Engineer: The target is sigma-70 region 2 from Sphingobacterium nematocida: MIVKTNMPTTIDTYWDKFLNGDKFAFEQIYRSLVPQLYEYGMRHYKDETLVRDAIQDVFVKFWESRAKLKNITSPKHYLLVAMKKRP

The starting design is a 90-residue minibinder: GISDAEAERETRPLRRLGVSPSDFRAALRFLRRLERRGLASPSAEDDARRVRRFFRSGEADDADVDVDVDLSDDALFFATRAAYDYLARQ

Structure prediction before any mutation:
């Protein structure tokens, strides 16, 4: 029997603490995802100010809504969808 | 220093938390002072607590620091995070 070990991501490591209101955990998740959201945003919007505003807005809402996020499967995908839904 | 237009832009997504351009400017000024003293922390949570403790300890008699001490812990954290992000781009 072959045992396959999965190395936890930063998000896996800090997810439960983040849900429980740990700002350090949130900061680790933030740091791991911001570069990817920035890259996505610049590819689609081509306006750095708009992209940075969008990222901060979705992360503020992500923090505020954390109690409702226990069952999401992909924090990255959730945040990307939130960026796309912004007016 | 940071211009009024830049401070307004940097705080636009944070206004729902009560963060003003003045609050952001004060956080940025404080972080720059920490950096010059070799005390800068990579953690916005740690430095936000330092800003608030600095004001509460009575050591904040510096007229150049204008952080609203009634900001929520969340608002101060996000203002400090934004100030760090701004400094990283400079």
């Amino acid at each position: 029997m072959i045992v396959k070990t999965n190395m936890p991501t930063t998000i896996d490591t800090y997810w439960d603490k983040f849900l429980n209101g740990d700002k350090f955990a949130f900061e680790q998740i933030y740091r791991s995802l911001v570069p990817q959201l920035y890259e996505y945003g610049m590819r689609h919007y081509k306006d750095e100010t708009l992209v940075r505003d969008a990222i901060q807005d979705v992360f503020v809402k992500f923090w505020e809504s954390r109690a409702k996020l226990k069952n999401i499967t992909s924090p990255k995908h959730y945040l990307l969808v939130a960026m796309k839904k912004r007016p | 220093g940071i211009s009024d237009a830049e401070a307004e832009r940097e705080t636009r997504p944070l206004r729902r938390l009560g963060v003003s351009p003045s609050d952001f400017r004060a956080a940025l000024r404080f972080l720059r002072r920490l950096e010059r003293r070799g005390l800068a922390s990579p953690s916005a949570e740690d430095d936000a607590r330092r800003v608030r403790r600095f004001f509460r300890s009575g050591e904040a008699d510096d007229a150049d620091v204008d952080v609203d001490v009634d900001l929520s812990d969340d608002a101060l954290f996000f203002a400090t995070r934004a100030a760090y992000d701004y400094l990283a781009r400079q």

What does the site look like?

Analyst: It is a helical surface where target Phe26, Tyr30, Val60 and Trp63 lie among charged residues, including Lys23, Glu27, Asp53 and Glu64. The binder meets it mainly with helices 1 and 5, plus helix 3 and the loop before it. All structures and outcomes here are computed predictions, with no experimental confirmation.

Engineer: Give me a call on the binder mutations p.Arg16Met and p.Glu45Arg: keep, cut, or indifferent?

Analyst: Cut; predicted binding worsens sharply. Arg16 in helix 1 starts with a salt bridge to target Glu64, and Glu45 in helix 3 rests against target Lys23. The candidate has no reliable pose, but removing a charge pair and putting arginine near lysine could both hurt.

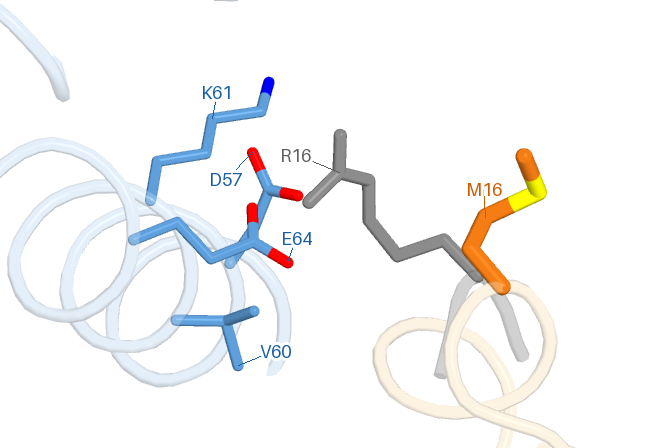
p.Arg16Met overlaid on the earlier pose, old side chain gray and new orange, with target Asp57, Val60, Lys61 and Glu64 in blue. In every panel, a dashed line is a polar contact in that particular model; the text counts only contacts that most of the models share.

Engineer: What's the likely effect of p.Ala44Thr with p.Phe77Leu?

Analyst: A predicted loss in binding. Thr44 adds a hydrogen bond to target Glu27. In helix 5, however, Phe77 spans target Lys23, Phe26 and Glu27, while leucine reaches only Lys23. The lost ring may outweigh the new bond.

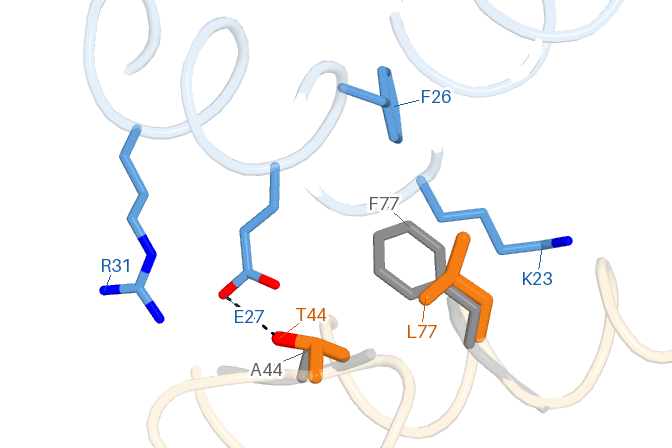
p.Phe77Leu and p.Ala44Thr with target Lys23, Phe26 and Glu27.

Engineer: Will p.Arg12Asp and p.Leu17Met let the binder engage the target more strongly?

Analyst: No, far less strongly in the prediction. Met17 touches target Val60 just as leucine does, but Asp12 gives up the salt bridge to target Asp53, making the charge reversal the likelier cause.

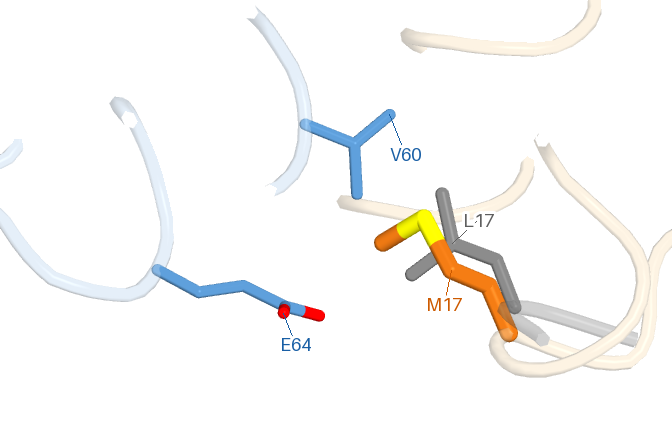
p.Leu17Met with target Val60 and Glu64.

Engineer: Your call on p.Arg16Val with p.Arg89Tyr?

Analyst: Cut; modelled binding falls steeply. Tyr89 in helix 5 leaves the like charge of target Arg52 and settles against target Tyr38, while binder Glu10 pairs with that Arg52. But the short, neutral Val16 only grazes target Val60 and Glu64, and the missing salt bridge may dominate.

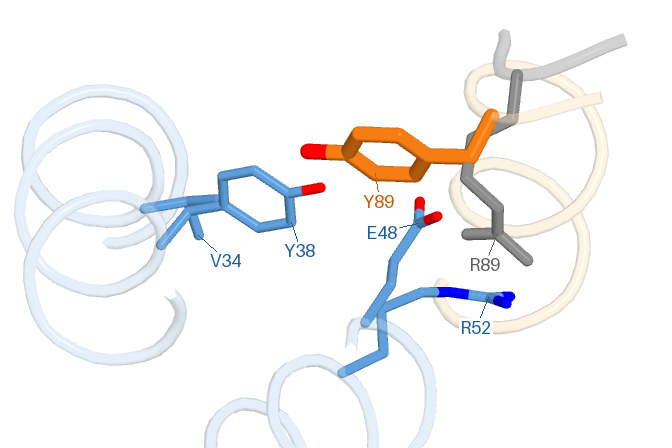
p.Arg89Tyr with target Tyr38 and Arg52.

Engineer: What should I expect from p.Asp74Ser with p.Phe78His?

Analyst: A large predicted loss, with no dependable pose. In the working design, Asp74 pairs with target Lys23 and hydrogen-bonds to target Trp63, while Phe78 lies against target Phe26, Val60 and Trp63. Serine lacks the charge, and polar histidine probably suits that hydrophobic patch poorly.

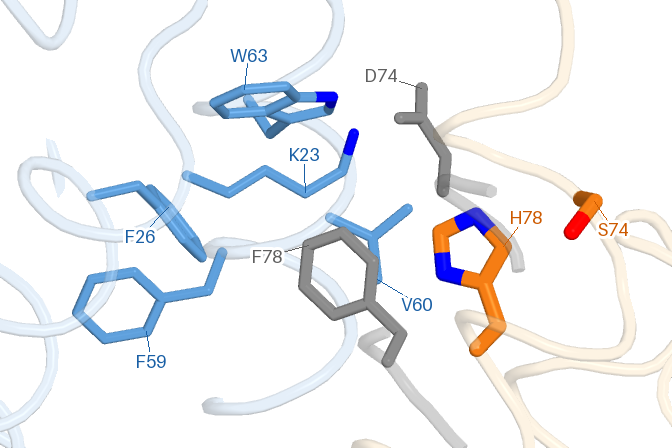
p.Phe78His and p.Asp74Ser overlaid on the earlier pose, with target Lys23, Phe26, Val60 and Trp63.

Engineer: Will p.Glu45Ile and p.Arg89Gln strengthen engagement?

Analyst: No, it is predicted to be much weaker. The original side chains touch target Lys23 and Arg52, respectively. Glutamine should ease repulsion from Arg52, while isoleucine removes an acid near Lys23. The candidate cannot be placed with confidence, so contacts don't settle the cause.

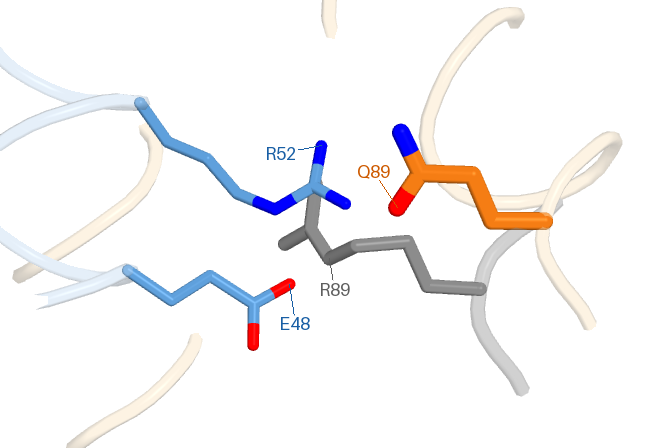
p.Arg89Gln with target Glu48 and Arg52.

Engineer: Keep, cut, or indifferent on p.Ser43Asn with p.Asp73Pro?

Analyst: Cut; computed binding worsens. Asn43 in the loop gains packing against target Phe24, and position 73 still only brushes target Lys23. However, target Glu27 loses both its backbone hydrogen bond from binder Ala44 and its contact with binder Phe77, suggesting a local shift in fit.

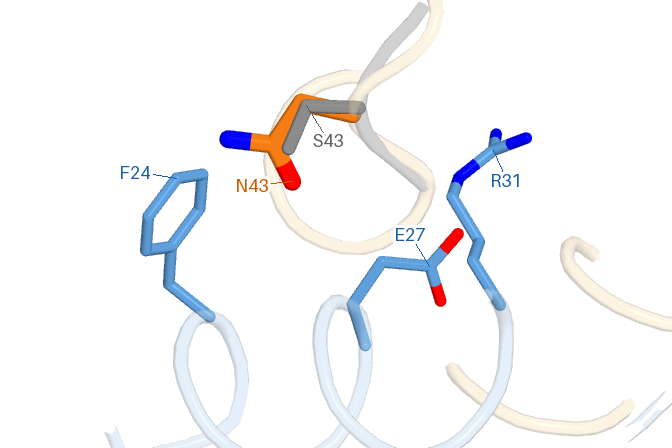
p.Ser43Asn with target Phe24, Glu27 and Arg31.

Engineer: What's the likely effect of p.Arg16Thr with p.Arg89Glu?

Analyst: A large loss in predicted binding. Glu89 forms a salt bridge with target Arg52 but approaches the like charge of target Glu48, and binder Arg12 nears target Arg86. Thr16 hardly reaches target Glu64, so that lost bridge is again a suspect.

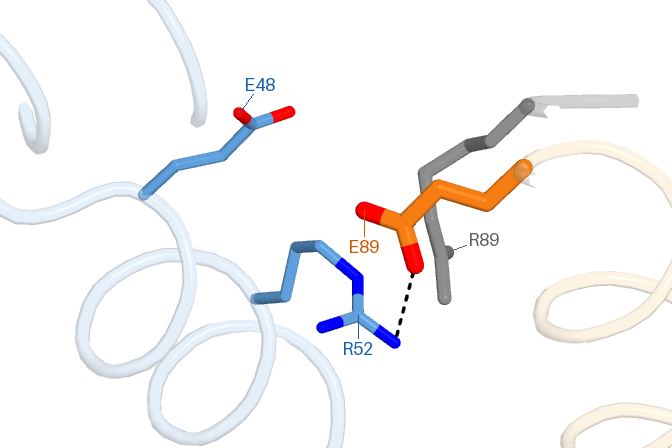
p.Arg89Glu with target Glu48 and Arg52.

Engineer: Will the binder hold more strongly with p.Pro42Asp and p.Asp74Glu?

Analyst: No, far less strongly as modelled. Loop position 42 retains its backbone hydrogen bond to target Arg31. Glu74 still hydrogen-bonds to target Trp63, but loses the salt bridge to target Lys23 and the packing against both. Its charge is unchanged, so side-chain length may matter here.

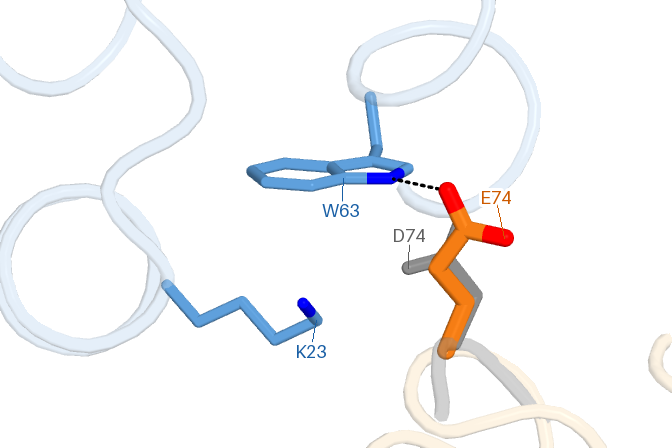
p.Asp74Glu with target Lys23 and Trp63.

Engineer: Give me a call on p.Glu45Phe with p.Asp74Ala.

Analyst: Cut; expected binding drops heavily, and no trustworthy pose emerges. Both acids beside target Lys23 disappear, and alanine's side chain cannot hydrogen-bond to target Trp63, which plausibly loosens this end of the site.

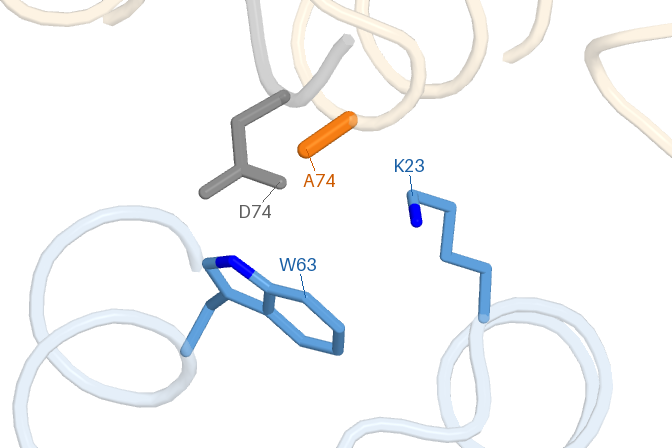
p.Asp74Ala with target Lys23 and Trp63.

Engineer: What are p.Ala79Leu and p.Asp85Glu likely to do?

Analyst: Bring a predicted gain, so this candidate replaces the start as the working design. The longer Glu85 keeps the hydrogen bond to target Tyr30 and adds one to target Gln56. Binder Arg16 also gains packing against target Val60 and the like-charged Lys61, while binder Asp74 loses some against target Lys23. Leu79 has no steady target contact, though it could help indirectly.

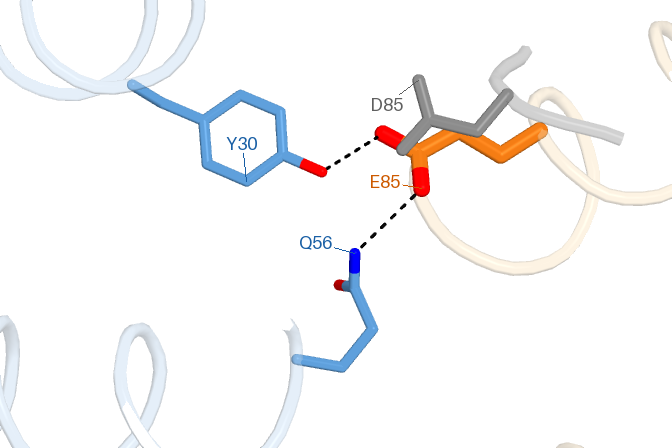
p.Asp85Glu with target Tyr30 and Gln56.

Engineer: Will p.Arg12Leu and p.Phe77Leu tighten binding?

Analyst: No, predicted binding is far weaker, and the pose is uncertain. Leu12 cannot form a salt bridge with target Asp53, and Leu77 lacks the ring that meets target Phe26. Either could contribute.

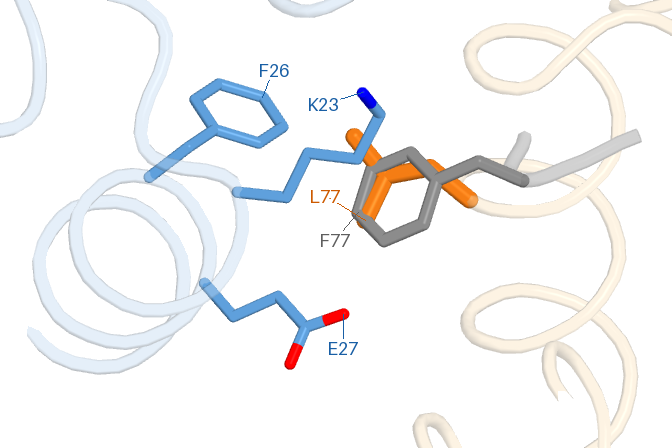
p.Phe77Leu with target Lys23, Phe26 and Glu27.

Engineer: Keep, cut, or indifferent on p.Gly1Ser with p.Ala44Val?

Analyst: Keep; modelled binding improves, and both join the working design. Ala44 by now only skims target Glu27, whereas valine presses against it and makes the backbone hydrogen bond. Position 1 has no lasting target contact, so valine is the likelier contributor, though no candidate isolates it.

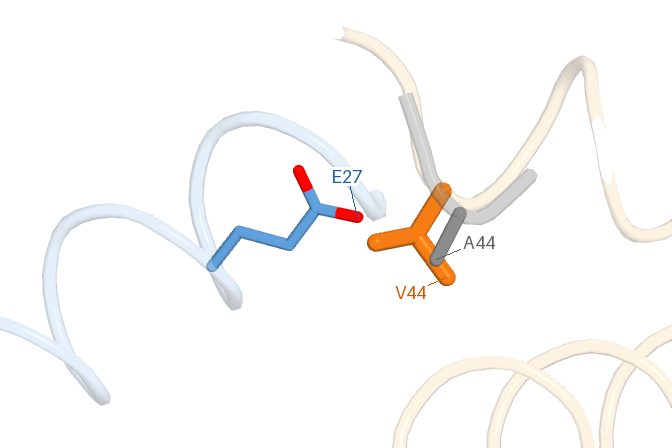
p.Ala44Val with target Glu27.

Engineer: What's the likely effect of p.Val44Leu with p.Glu45Ile?

Analyst: A loss in computed binding. Ile45 touches target Phe24 as well as Lys23, but carries no charge to complement the lysine. Leu44 still meets target Glu27 without the backbone hydrogen bond, perhaps because its extra length holds the backbone away.

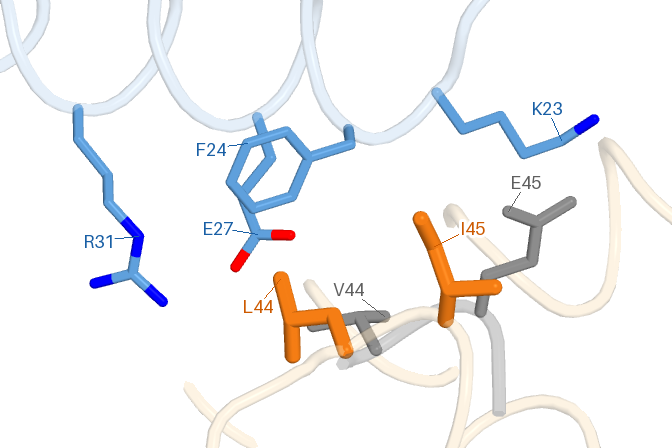
p.Glu45Ile and p.Val44Leu with target Lys23, Phe24 and Glu27.

Engineer: Will p.Arg16Leu and p.Phe77Tyr let it engage more strongly?

Analyst: No, much less strongly by prediction. Leu16 lies against target Val60, Lys61 and Glu64 but cannot make the salt bridge. Target Glu27 gains a hydrogen bond from Tyr77 and a salt bridge from binder Arg81, yet loses packing from binder positions 44 and 77. The new polar contacts apparently don't compensate.

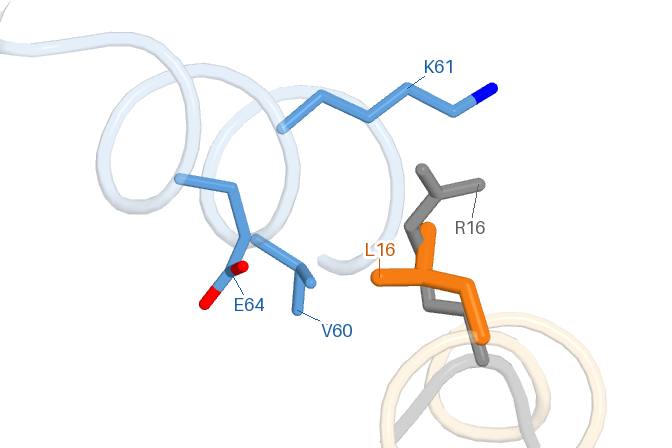
p.Arg16Leu with target Val60, Lys61 and Glu64.

Engineer: Your call on p.Arg81Leu with p.Glu85Asp?

Analyst: Keep; predicted binding improves, and the working design takes both. Leu81 stays against target Tyr30 but drops arginine's hydrogen bonds to it and to target Gln56. Position 85 returns to aspartate, holding Tyr30 and releasing Gln56. The contacts alone don't explain the gain, though leucine may be cheaper to bury than a charged side chain.

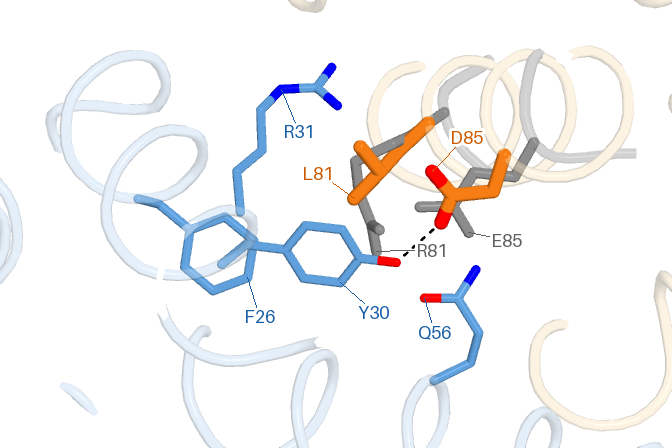
p.Arg81Leu and p.Glu85Asp with target Tyr30 and Gln56.

Engineer: What should p.Glu45Asp with p.Phe78Met do?

Analyst: Lower binding, in the prediction. Asp45 still touches target Lys23, and Met78 still meets target Phe26, Val60 and Trp63, so the contacts offer no explanation. Flexible methionine may fill the patch less well than a flat ring.

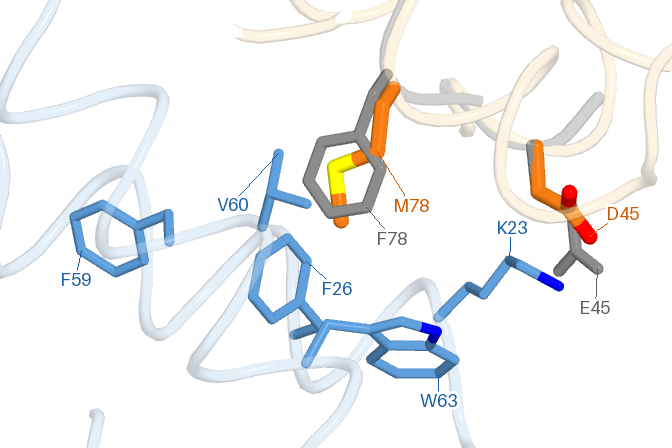
p.Phe78Met and p.Glu45Asp with target Lys23, Phe26, Val60 and Trp63.

Engineer: Will p.Arg16Phe and p.Ser43Thr give stronger engagement?

Analyst: No, far weaker as modelled. Thr43 gains packing against target Phe24, but Phe16 rests on target Val60 in place of Lys61 and loses the bridge to target Glu64. That acid now sits near binder Asp74, possibly adding repulsion.

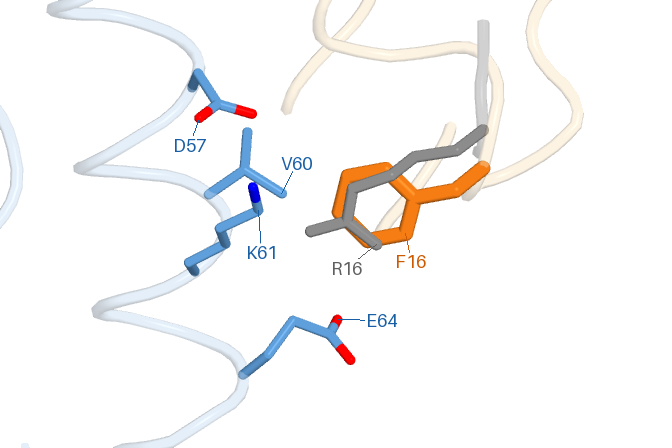
p.Arg16Phe with target Val60, Lys61 and Glu64.

Engineer: Which design comes out best overall?

Analyst: The working design carrying p.Gly1Ser, p.Ala44Val, p.Ala79Leu and p.Arg81Leu. Its predicted binding is far better than the start's, and its interface is modelled with confidence. Its sequence is: SISDAEAERETRPLRRLGVSPSDFRAALRFLRRLERRGLASPSVEDDARRVRRFFRSGEADDADVDVDVDLSDDALFFLTLAAYDYLARQ

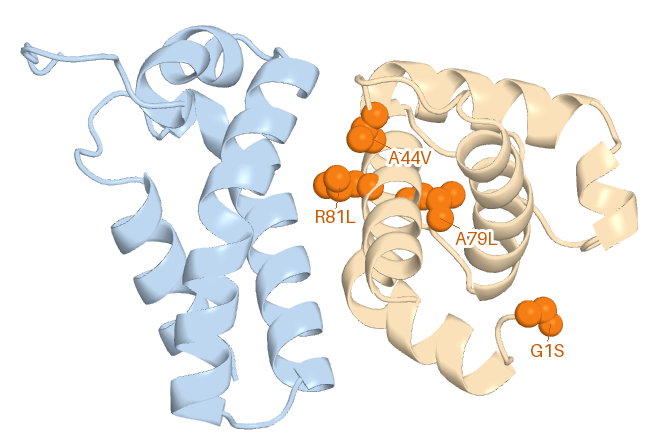
The final complex, target pale blue and binder pale orange, with side chains that differ from the start as orange spheres.

Engineer: So what does this target want from a binder?

Analyst: The mutations come in pairs, so each preference is an inference. On helix 1, the predictions favor Arg12 and Arg16 paired with target Asp53 and Glu64, with Pro13 and Leu17 packing alongside. On helix 5, they favor the short acid Asp74 at target Lys23 and Trp63, the rings of Phe77 and Phe78 around target Phe26, and Leu81 with an acid at position 85 against target Tyr30. On helix 3, they favor compact Val44 at target Glu27 and Glu45 beside target Lys23.

They disfavor removing either interface arginine's charge at positions 12 and 16, even in exchange for hydrophobic packing. They also weigh against lengthening or neutralizing Asp74, replacing either phenylalanine, and changes that cost position 44 its backbone hydrogen bond.